# Designing a minibinder against a Solirubrobacterales thioredoxin family protein

The target is a thioredoxin family protein from Solirubrobacterales.

Target sequence: MTTTTPLTHTTTDRWTADVLEAETPVLVELGAAWCPPCRAIQPVLQRLDEEHSGLRVLTLDTDAETEIASRYGVLSLPTLLGFRDGVEVLRLVGARPYGRLASEIEPLVGA

Starting binder sequence: GDSFLEKLSDEDDRDDLMIAVADPEKLEEFARRYGQSADQIVRAAERYLPDFWADMVRRGEAERALRAINR

A model of the two together, with the target as the first chain:
């Protein structure tokens, strides 16, 4: 039997430590509970986090953290933001399956 | 065997099914791409994604999605 670890949530108060000052690349899913595609990709994101030890995958609830959504101009959910050394270097809009997502994050995690 | 269900062992096809039922625009594309009727998609979701699909039904989201492809 295989179990998955729930993804870590970040918040406005934790954003600097969790994302901007992270020592590894970070992928943040911006979503909301009312967003069915956001719920659909949670297993995809959990697997990505588990299978890429040099990447940290976080979630952020845009209803609770409206400042972050506004700061990064996120208008559609889910949106995945990739950060390296505190800089946004990847932005993916919409849900996608694991294989596509794993391929799309290669610029974030390595070459 | 059911060839649609056999393709659900592919990681992307299972993810695609879950994402499709969650997003009306993707559901329409999924149905066309796989040649599946709404009934076939519902049966696959009930079989392979039972908890996710049941939650969508409880939230009223499944009815909205199915209207998009039954029109």
């Amino acid at each position: 039997m295989t179990t998955t670890t729930p993804l870590t949530h970040t918040t406005t108060d934790r954003w600097t430590a969790d994302v901007l000052e992270a020592e590894t690349p970070v992928l943040v899913e911006l979503g909301a509970a009312w967003c069915p595609p956001c719920r659909a990709i949670q297993p995809v994101l959990q697997r990505l986090d588990e299978e890429h030890s040099g990447l940290r995958v976080l979630t952020l609830d845009t209803d609770a953290e409206t400042e972050i959504a506004s700061r990064y101009g996120v208008l559609s959910l889910p949106t995945l933001l990739g950060f390296r050394d505190g800089v946004e270097v990847l932005r993916l809009v919409g849900a996608r399956p694991y294989g596509r997502l794993a391929s799309e994050i290669e610029p974030l995690v390595g070459a | 065997g059911d060839s649609f269900l056999e393709k659900l062992s592919d990681e992307d096809d299972r993810d695609d099914l879950m994402i499709a039922v969650a997003d009306p625009e993707k559901l329409e594309e999924f149905a066309r791409r796989y040649g599946q009727s709404a009934d076939q998609i519902v049966r696959a979701a009930e079989r392979y994604l039972p908890d996710f699909w049941a939650d969508m039904v409880r939230r009223g989201e499944a009815e909205r999605a199915l209207r998009a492809i039954n029109r």

All structures and binding effects here are inferred by computation, not observed in experiments.

## Around target R39 and the neighboring prolines

Trial 1 makes the swaps K26->F, D55->Y and E61->Q in the starting binder. K26 hydrogen-bonds to the backbone of target A95, D55 and E61 form salt bridges with target R39, and E61 also rests on target P36. The modelled interface deteriorates sharply. No reliable pose emerges, perhaps because both acidic partners of the arginine disappear together.

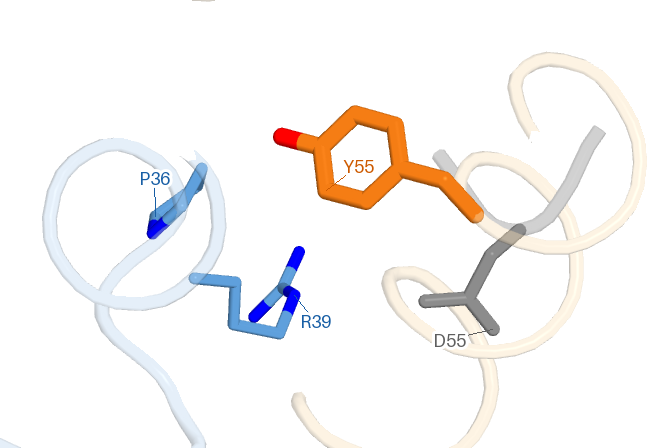
Binder D55->Y overlaid on the earlier pose near target P36 and R39, with the old side chain gray, the new one orange and target residues blue. In every panel, a dashed line is a polar contact in that particular model; the text follows the consensus of the predictions, so the two can differ.

Trial 2 tries D12->E alone, where the aspartate lies against target P97 and hydrogen-bonds to the backbone of target G99. The calculation strongly disfavors it. The binder's placement becomes uncertain; in this setting, the extra methylene may misalign the backbone bond.

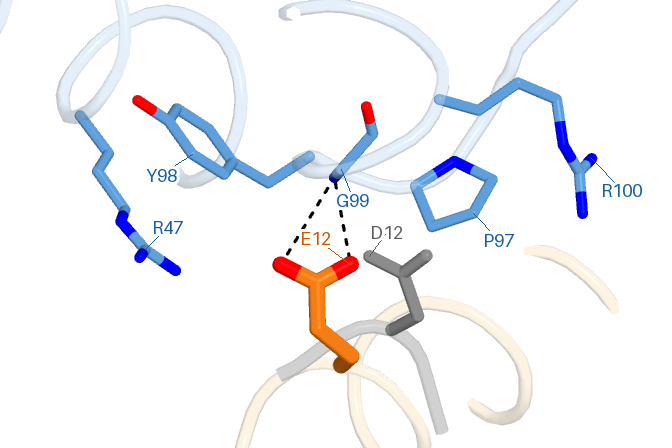
Binder D12->E beside target R47, P97, Y98, G99 and R100.

Trial 3 combines D16->M, M18->Y and E61->Q. The old residues touch target P97, A40 and P36 respectively, and E61 also pairs with target R39. The result is a far poorer predicted binder. Without a dependable pose, the loss of two charges and the bulk of tyrosine both remain possible causes.

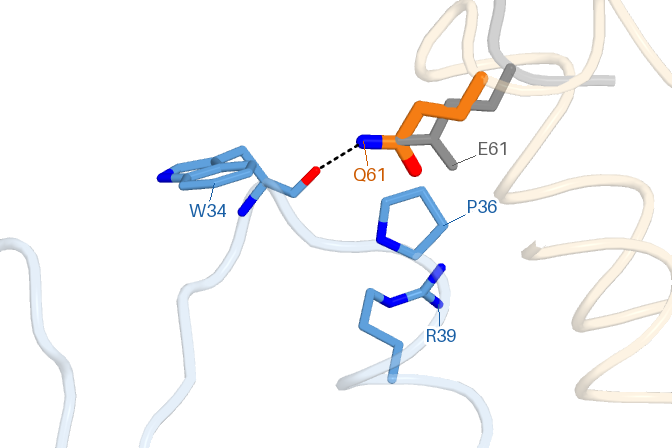
Binder E61->Q near target W34, P36 and R39.

Trial 4 pairs A22->M with R59->N. Binder A22 sits against target P36 and P37, while binder R59 leans on target R39 despite their like charges. These swaps are predicted to diminish binding greatly. The complex has no settled arrangement, and methionine may be too large for the space beside the prolines, though its effect is not isolated.

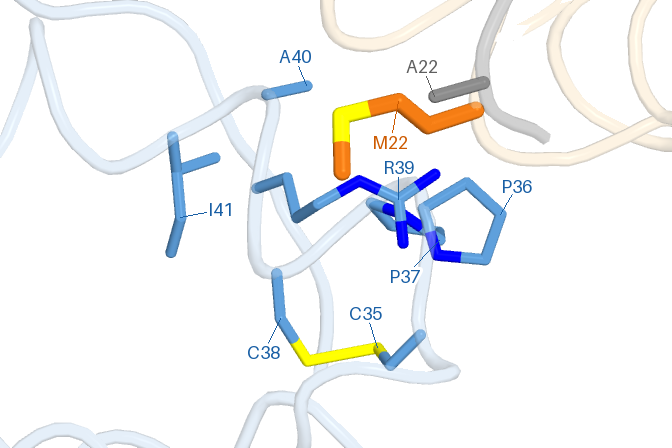
Binder A22->M overlaid on the earlier pose, among target P36, P37, A40 and I41.

## The charged flanks at target R47 and R39

Trial 5 introduces E11->P and K26->S, replacing a salt bridge partner of target R47 and a hydrogen bond partner of the target A95 backbone. The modelled interface deteriorates. Proline only grazes the arginine, and serine makes no lasting contact. Losing these polar links probably matters, and proline may also strain the binder's second helix.

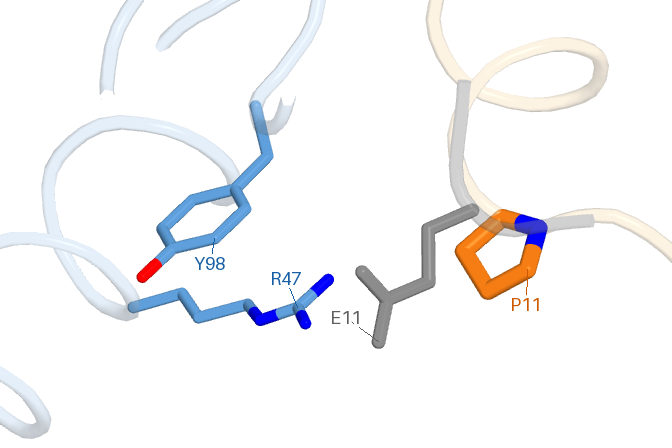
Binder E11->P near target R47 and Y98.

Trial 6 tests E11->Y and E61->F. The glutamates pair with target R47 and R39 respectively, and the latter also touches target P36. This combination is heavily disfavored by the calculation. It yields no trustworthy pose, suggesting that aromatic rings cannot stand in for one or both charges.

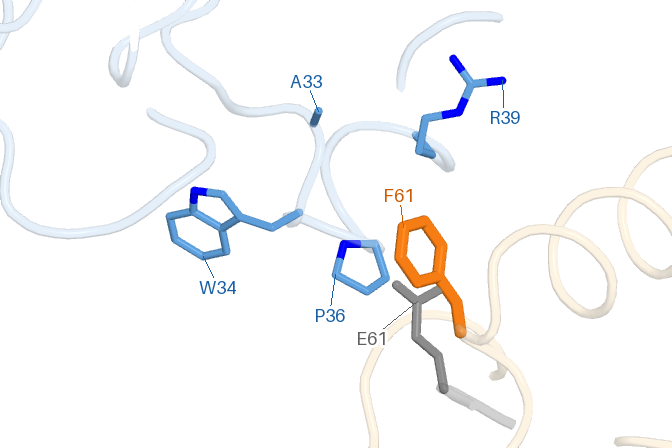
Binder E61->F beside target A33, W34, P36 and R39.

Trial 7 makes just D55->L, at an aspartate paired with target R39. The variant is a much poorer predicted binder. It cannot be placed with confidence, and since leucine is roughly similar in shape but uncharged, the lost salt bridge is the likely cause.

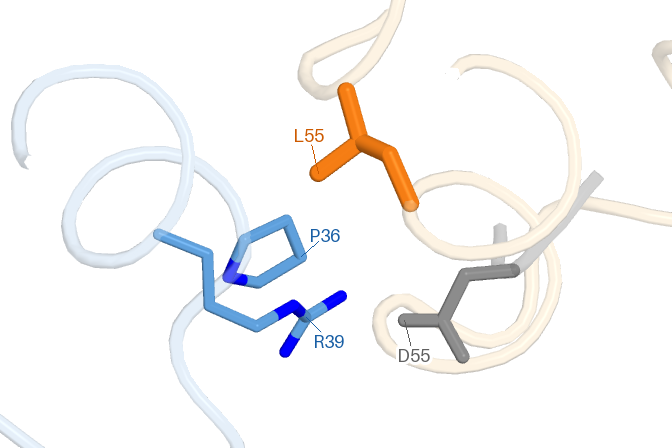
Binder D55->L overlaid on the earlier pose near target P36 and R39.

Trial 8 joins D15->E to K26->S. Binder D15 contacts target V44 and P97 and hydrogen-bonds to the target Y98 backbone, while K26 bonds to the target A95 backbone. The modelled interface deteriorates severely. Binder E15 still touches target V44 but trades its other contacts for a salt bridge with target R47, and binder S26 has no steady partner. Binder D12 also turns to that arginine, leaving target P97 and G99. The new salt bridges appear to be poor substitutes for the backbone bonds.

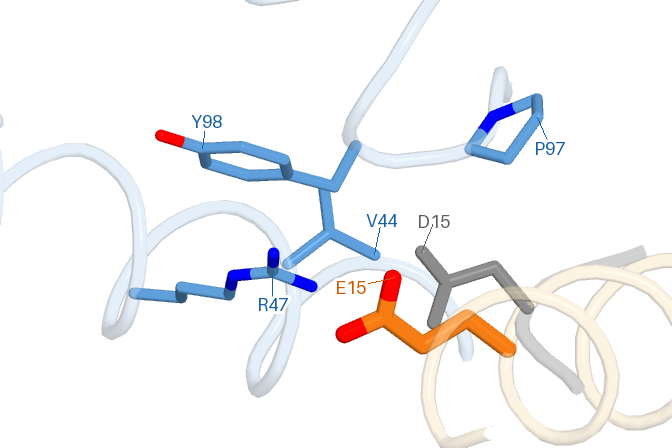
Binder D15->E among target V44, R47, P97 and Y98.

## The surface between target A40 and P97

Trial 9 applies I19->M and M56->Y. Binder I19 nestles against target I41, A95, R96 and P97, whereas M56 has no regular contact. A large drop in binding is predicted. No clear pose results; flexible methionine may fit less snugly than branched isoleucine, or tyrosine may disturb the binder itself.

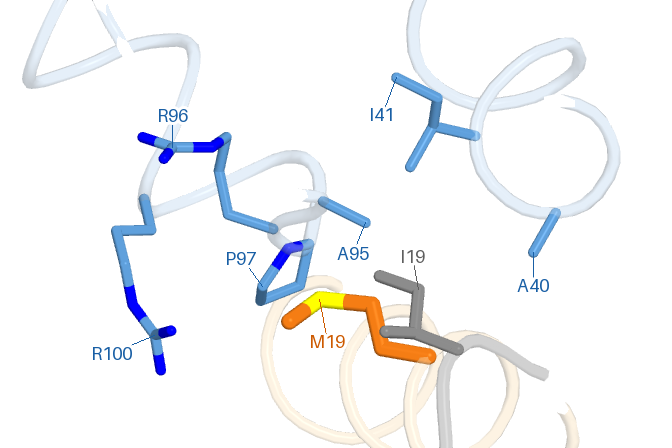
Binder I19->M overlaid on the earlier pose, facing target I41, A95, R96 and P97.

Trial 10 brings together I19->L, A22->I and E61->K. Binder I19 occupies the same patch, A22 meets target P36 and P37, and E61 meets target P36 and R39. The calculation strongly disfavors the set, so the starting design remains the current lead. The binding geometry is unresolved, and altered branching, crowding at the prolines and repulsion between lysine and arginine could each contribute.

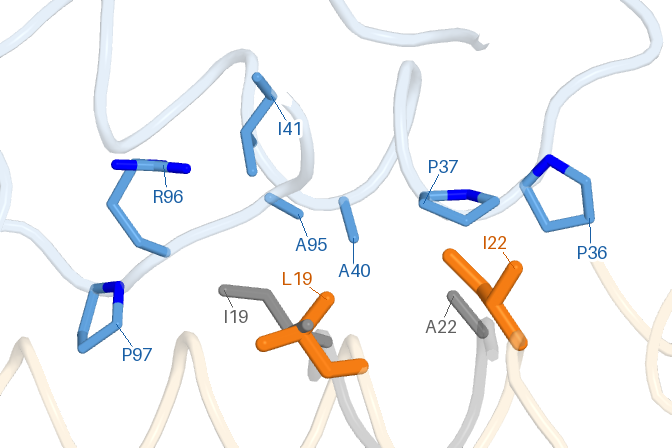
Binder I19->L and A22->I overlaid on the earlier pose near target P36, P37, I41 and P97.

Trial 11 makes the single swap M18->R, where methionine lies against target A40. The modelled interface improves, and this design becomes the current lead. Arginine keeps that contact, reaches target P43 and hydrogen-bonds to the target A40 backbone. Elsewhere, binder R59 gains a bond to the target A33 backbone. The new arginine probably suits this site because its long stem packs while its tip donates a hydrogen bond.

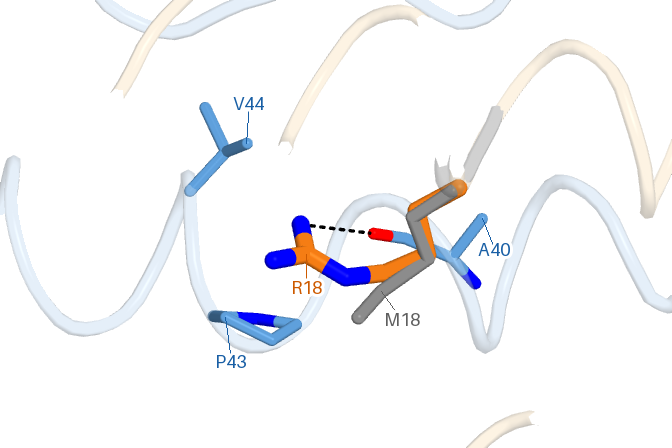
Binder M18->R beside target A40, P43 and V44.

Trial 12 lengthens three acids with D12->E, D16->E and D23->E. Binder D12 touches target P97 and bonds to the target G99 backbone, while D16 and D23 now only brush target P97 and P37 respectively. The result is a better predicted binder, and all three swaps join R18 in the current lead. Binder E12 preserves the old contacts, while E16 and E23 settle against their prolines, plausibly through longer reach. D12->E was disfavored alone, so its effect seems to depend on the surrounding sequence.

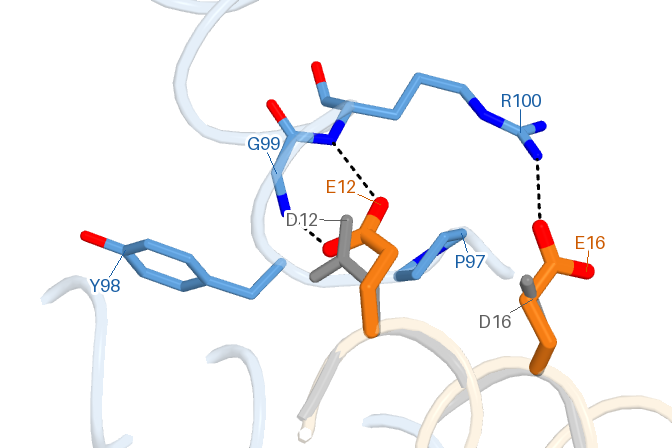
Binder D12->E and D16->E near target P97, Y98, G99 and R100.

## Facing target P36 and P37

Trial 13 tries A22->D, K26->Y and R59->M. Binder A22 meets target P36 and P37, K26 bonds to the target A95 backbone, and R59 bonds to the target A33 backbone while touching target R39. These swaps are predicted to diminish binding steeply. No convincing pose is found, possibly because a charge is pressed against the prolines or backbone bonds are lost.

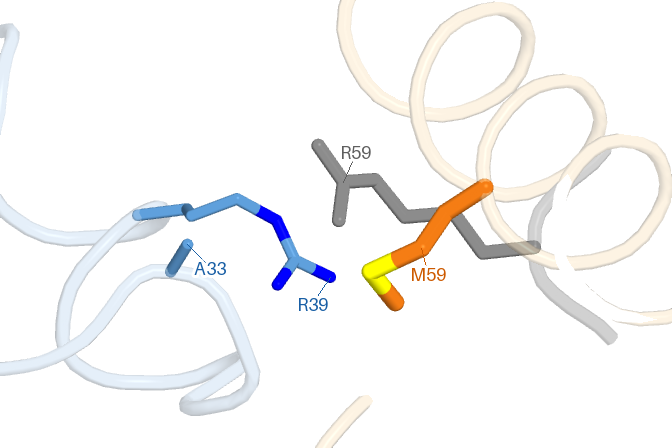
Binder R59->M overlaid on the earlier pose near target A33 and R39.

Trial 14 makes R18->W, A22->I and R59->L. Binder R18 engages target A40 and P43, A22 the proline pair, and R59 target A33 and R39. The modelled interface deteriorates drastically. Its geometry is uncertain, but the swaps remove both arginines' backbone bonds and may crowd the prolines.

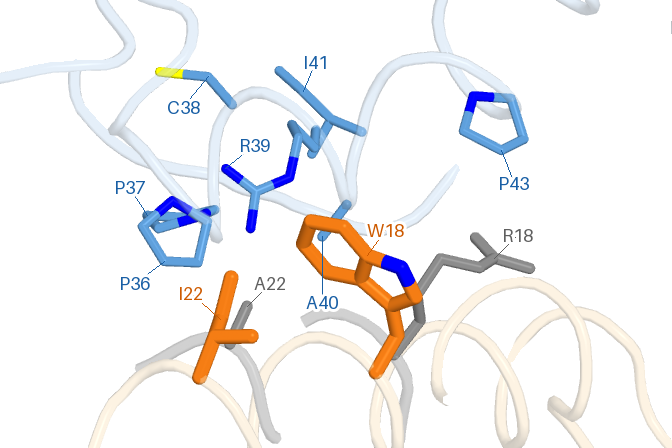
Binder R18->W and A22->I overlaid on the earlier pose, against target P36, P37, A40 and P43.

Trial 15 combines R18->L, A22->D and V57->F. Binder R18 and A22 hold the contacts just described, and V57 has no consistent target partner. This is a far poorer predicted binder. It lacks a reliable pose; leucine's inability to make arginine's hydrogen bond and aspartate's charge beside nonpolar rings are both plausible reasons.

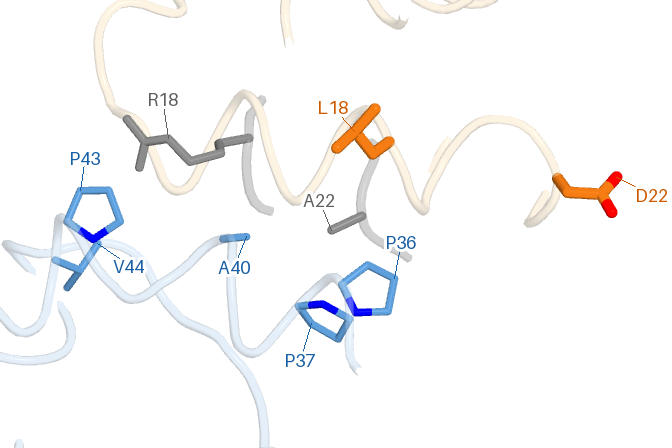
Binder A22->D and R18->L overlaid on the earlier pose near target P36, P37, A40 and P43.

## The binder's periphery and the site around target G99

Trial 16 introduces E6->A and R43->E in the binder's first and fourth helices, where neither residue steadily touches the target. The calculation favors the pair, and both are carried into the current lead. The new side chains make no steady target contact either, so contacts do not explain the gain.

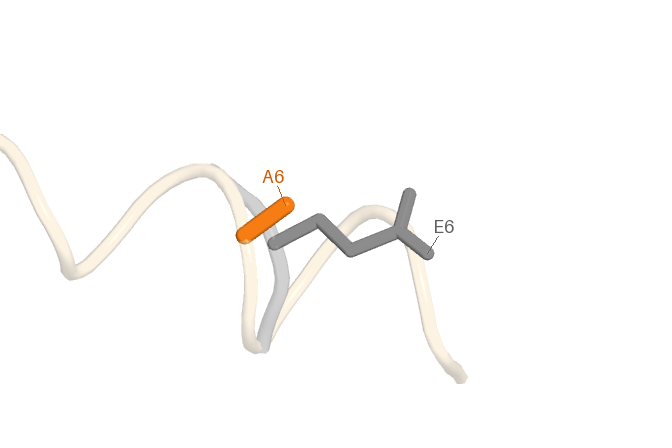
Binder E6->A, with no target residue close enough to be drawn.

Trial 17 tests E12->W and F52->E. Binder E12 touches target P97 and bonds to the target G99 backbone, while F52 rests on target R39 and A40. Predicted binding diminishes greatly. The model gives no firm placement, perhaps because an acidic hydrogen bond acceptor and an aromatic packing surface are lost together.

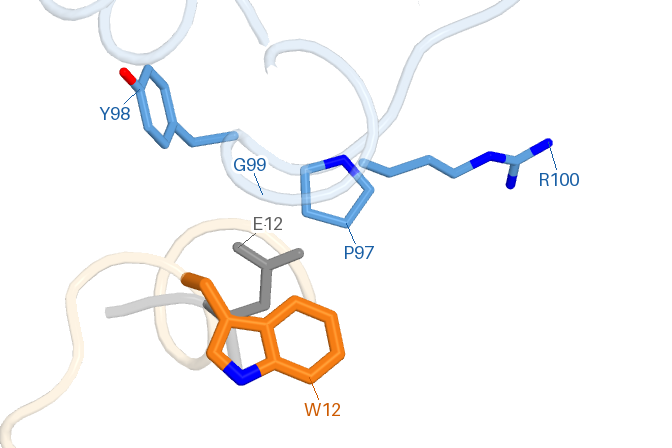
Binder E12->W beside target P97, Y98, G99 and R100.

Trial 18 pairs E12->Q with D15->I. The two acids bond to the backbones of target G99 and Y98 respectively; both touch target P97, and D15 also meets target V44. The modelled interface deteriorates sharply. Binder Q12 only skims target P97 and G99, binder I15 retains just the proline contact, and binder E11 loses its salt bridge with target R47. Isoleucine's side chain cannot accept a hydrogen bond, and neutral glutamine probably holds the backbone less well than an acid.

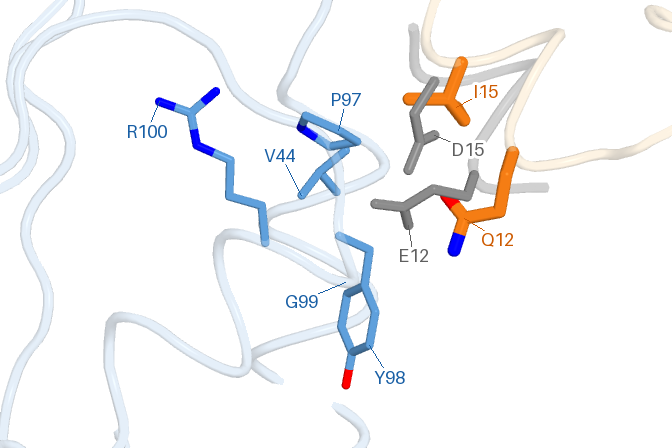
Binder D15->I and E12->Q near target V44, P97, Y98 and G99.

## The whole interface

The best design is that of trial 16, a far better predicted binder than the start, with a confidently modelled interface. It carries E6->A, D12->E, D16->E, M18->R, D23->E and R43->E.

Final binder sequence: GDSFLAKLSDEEDRDELRIAVAEPEKLEEFARRYGQSADQIVEAAERYLPDFWADMVRRGEAERALRAINR

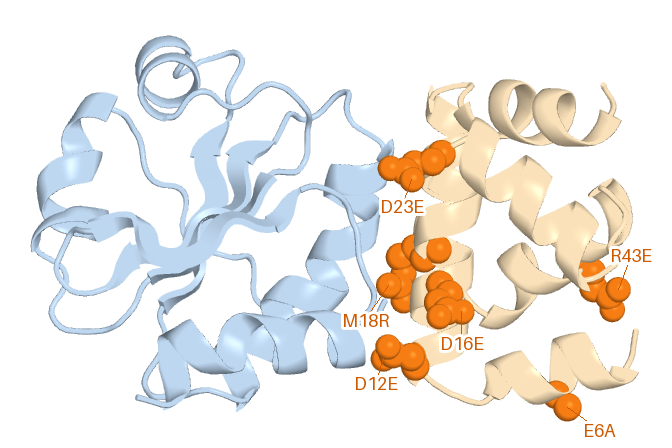
The whole final complex, with the target pale blue, the binder pale orange and side chains that differ from the start as orange spheres.

The predictions favor a binder whose second helix carries most of the interface. Binder I19 covers the patch around target I41 and P97, and a small A22 fits against target P36 and P37. Polar side chains reach the target backbone: binder E12 to G99, D15 to Y98, R18 to A40 and R59 to A33. Acids meet the target's arginines, with binder E11 at R47 and binder D55 and E61 at R39, beside the aromatic binder F52. Glutamates at binder positions 12, 16 and 23 are favored as a group with R18 present.

The calculation disfavors designs that remove these acids, enlarge or charge position 22, or replace I19, R18 or R59. Most of those warnings rest on combined swaps, and the clearest single-swap evidence supports arginine at 18 and keeping the acid at 55.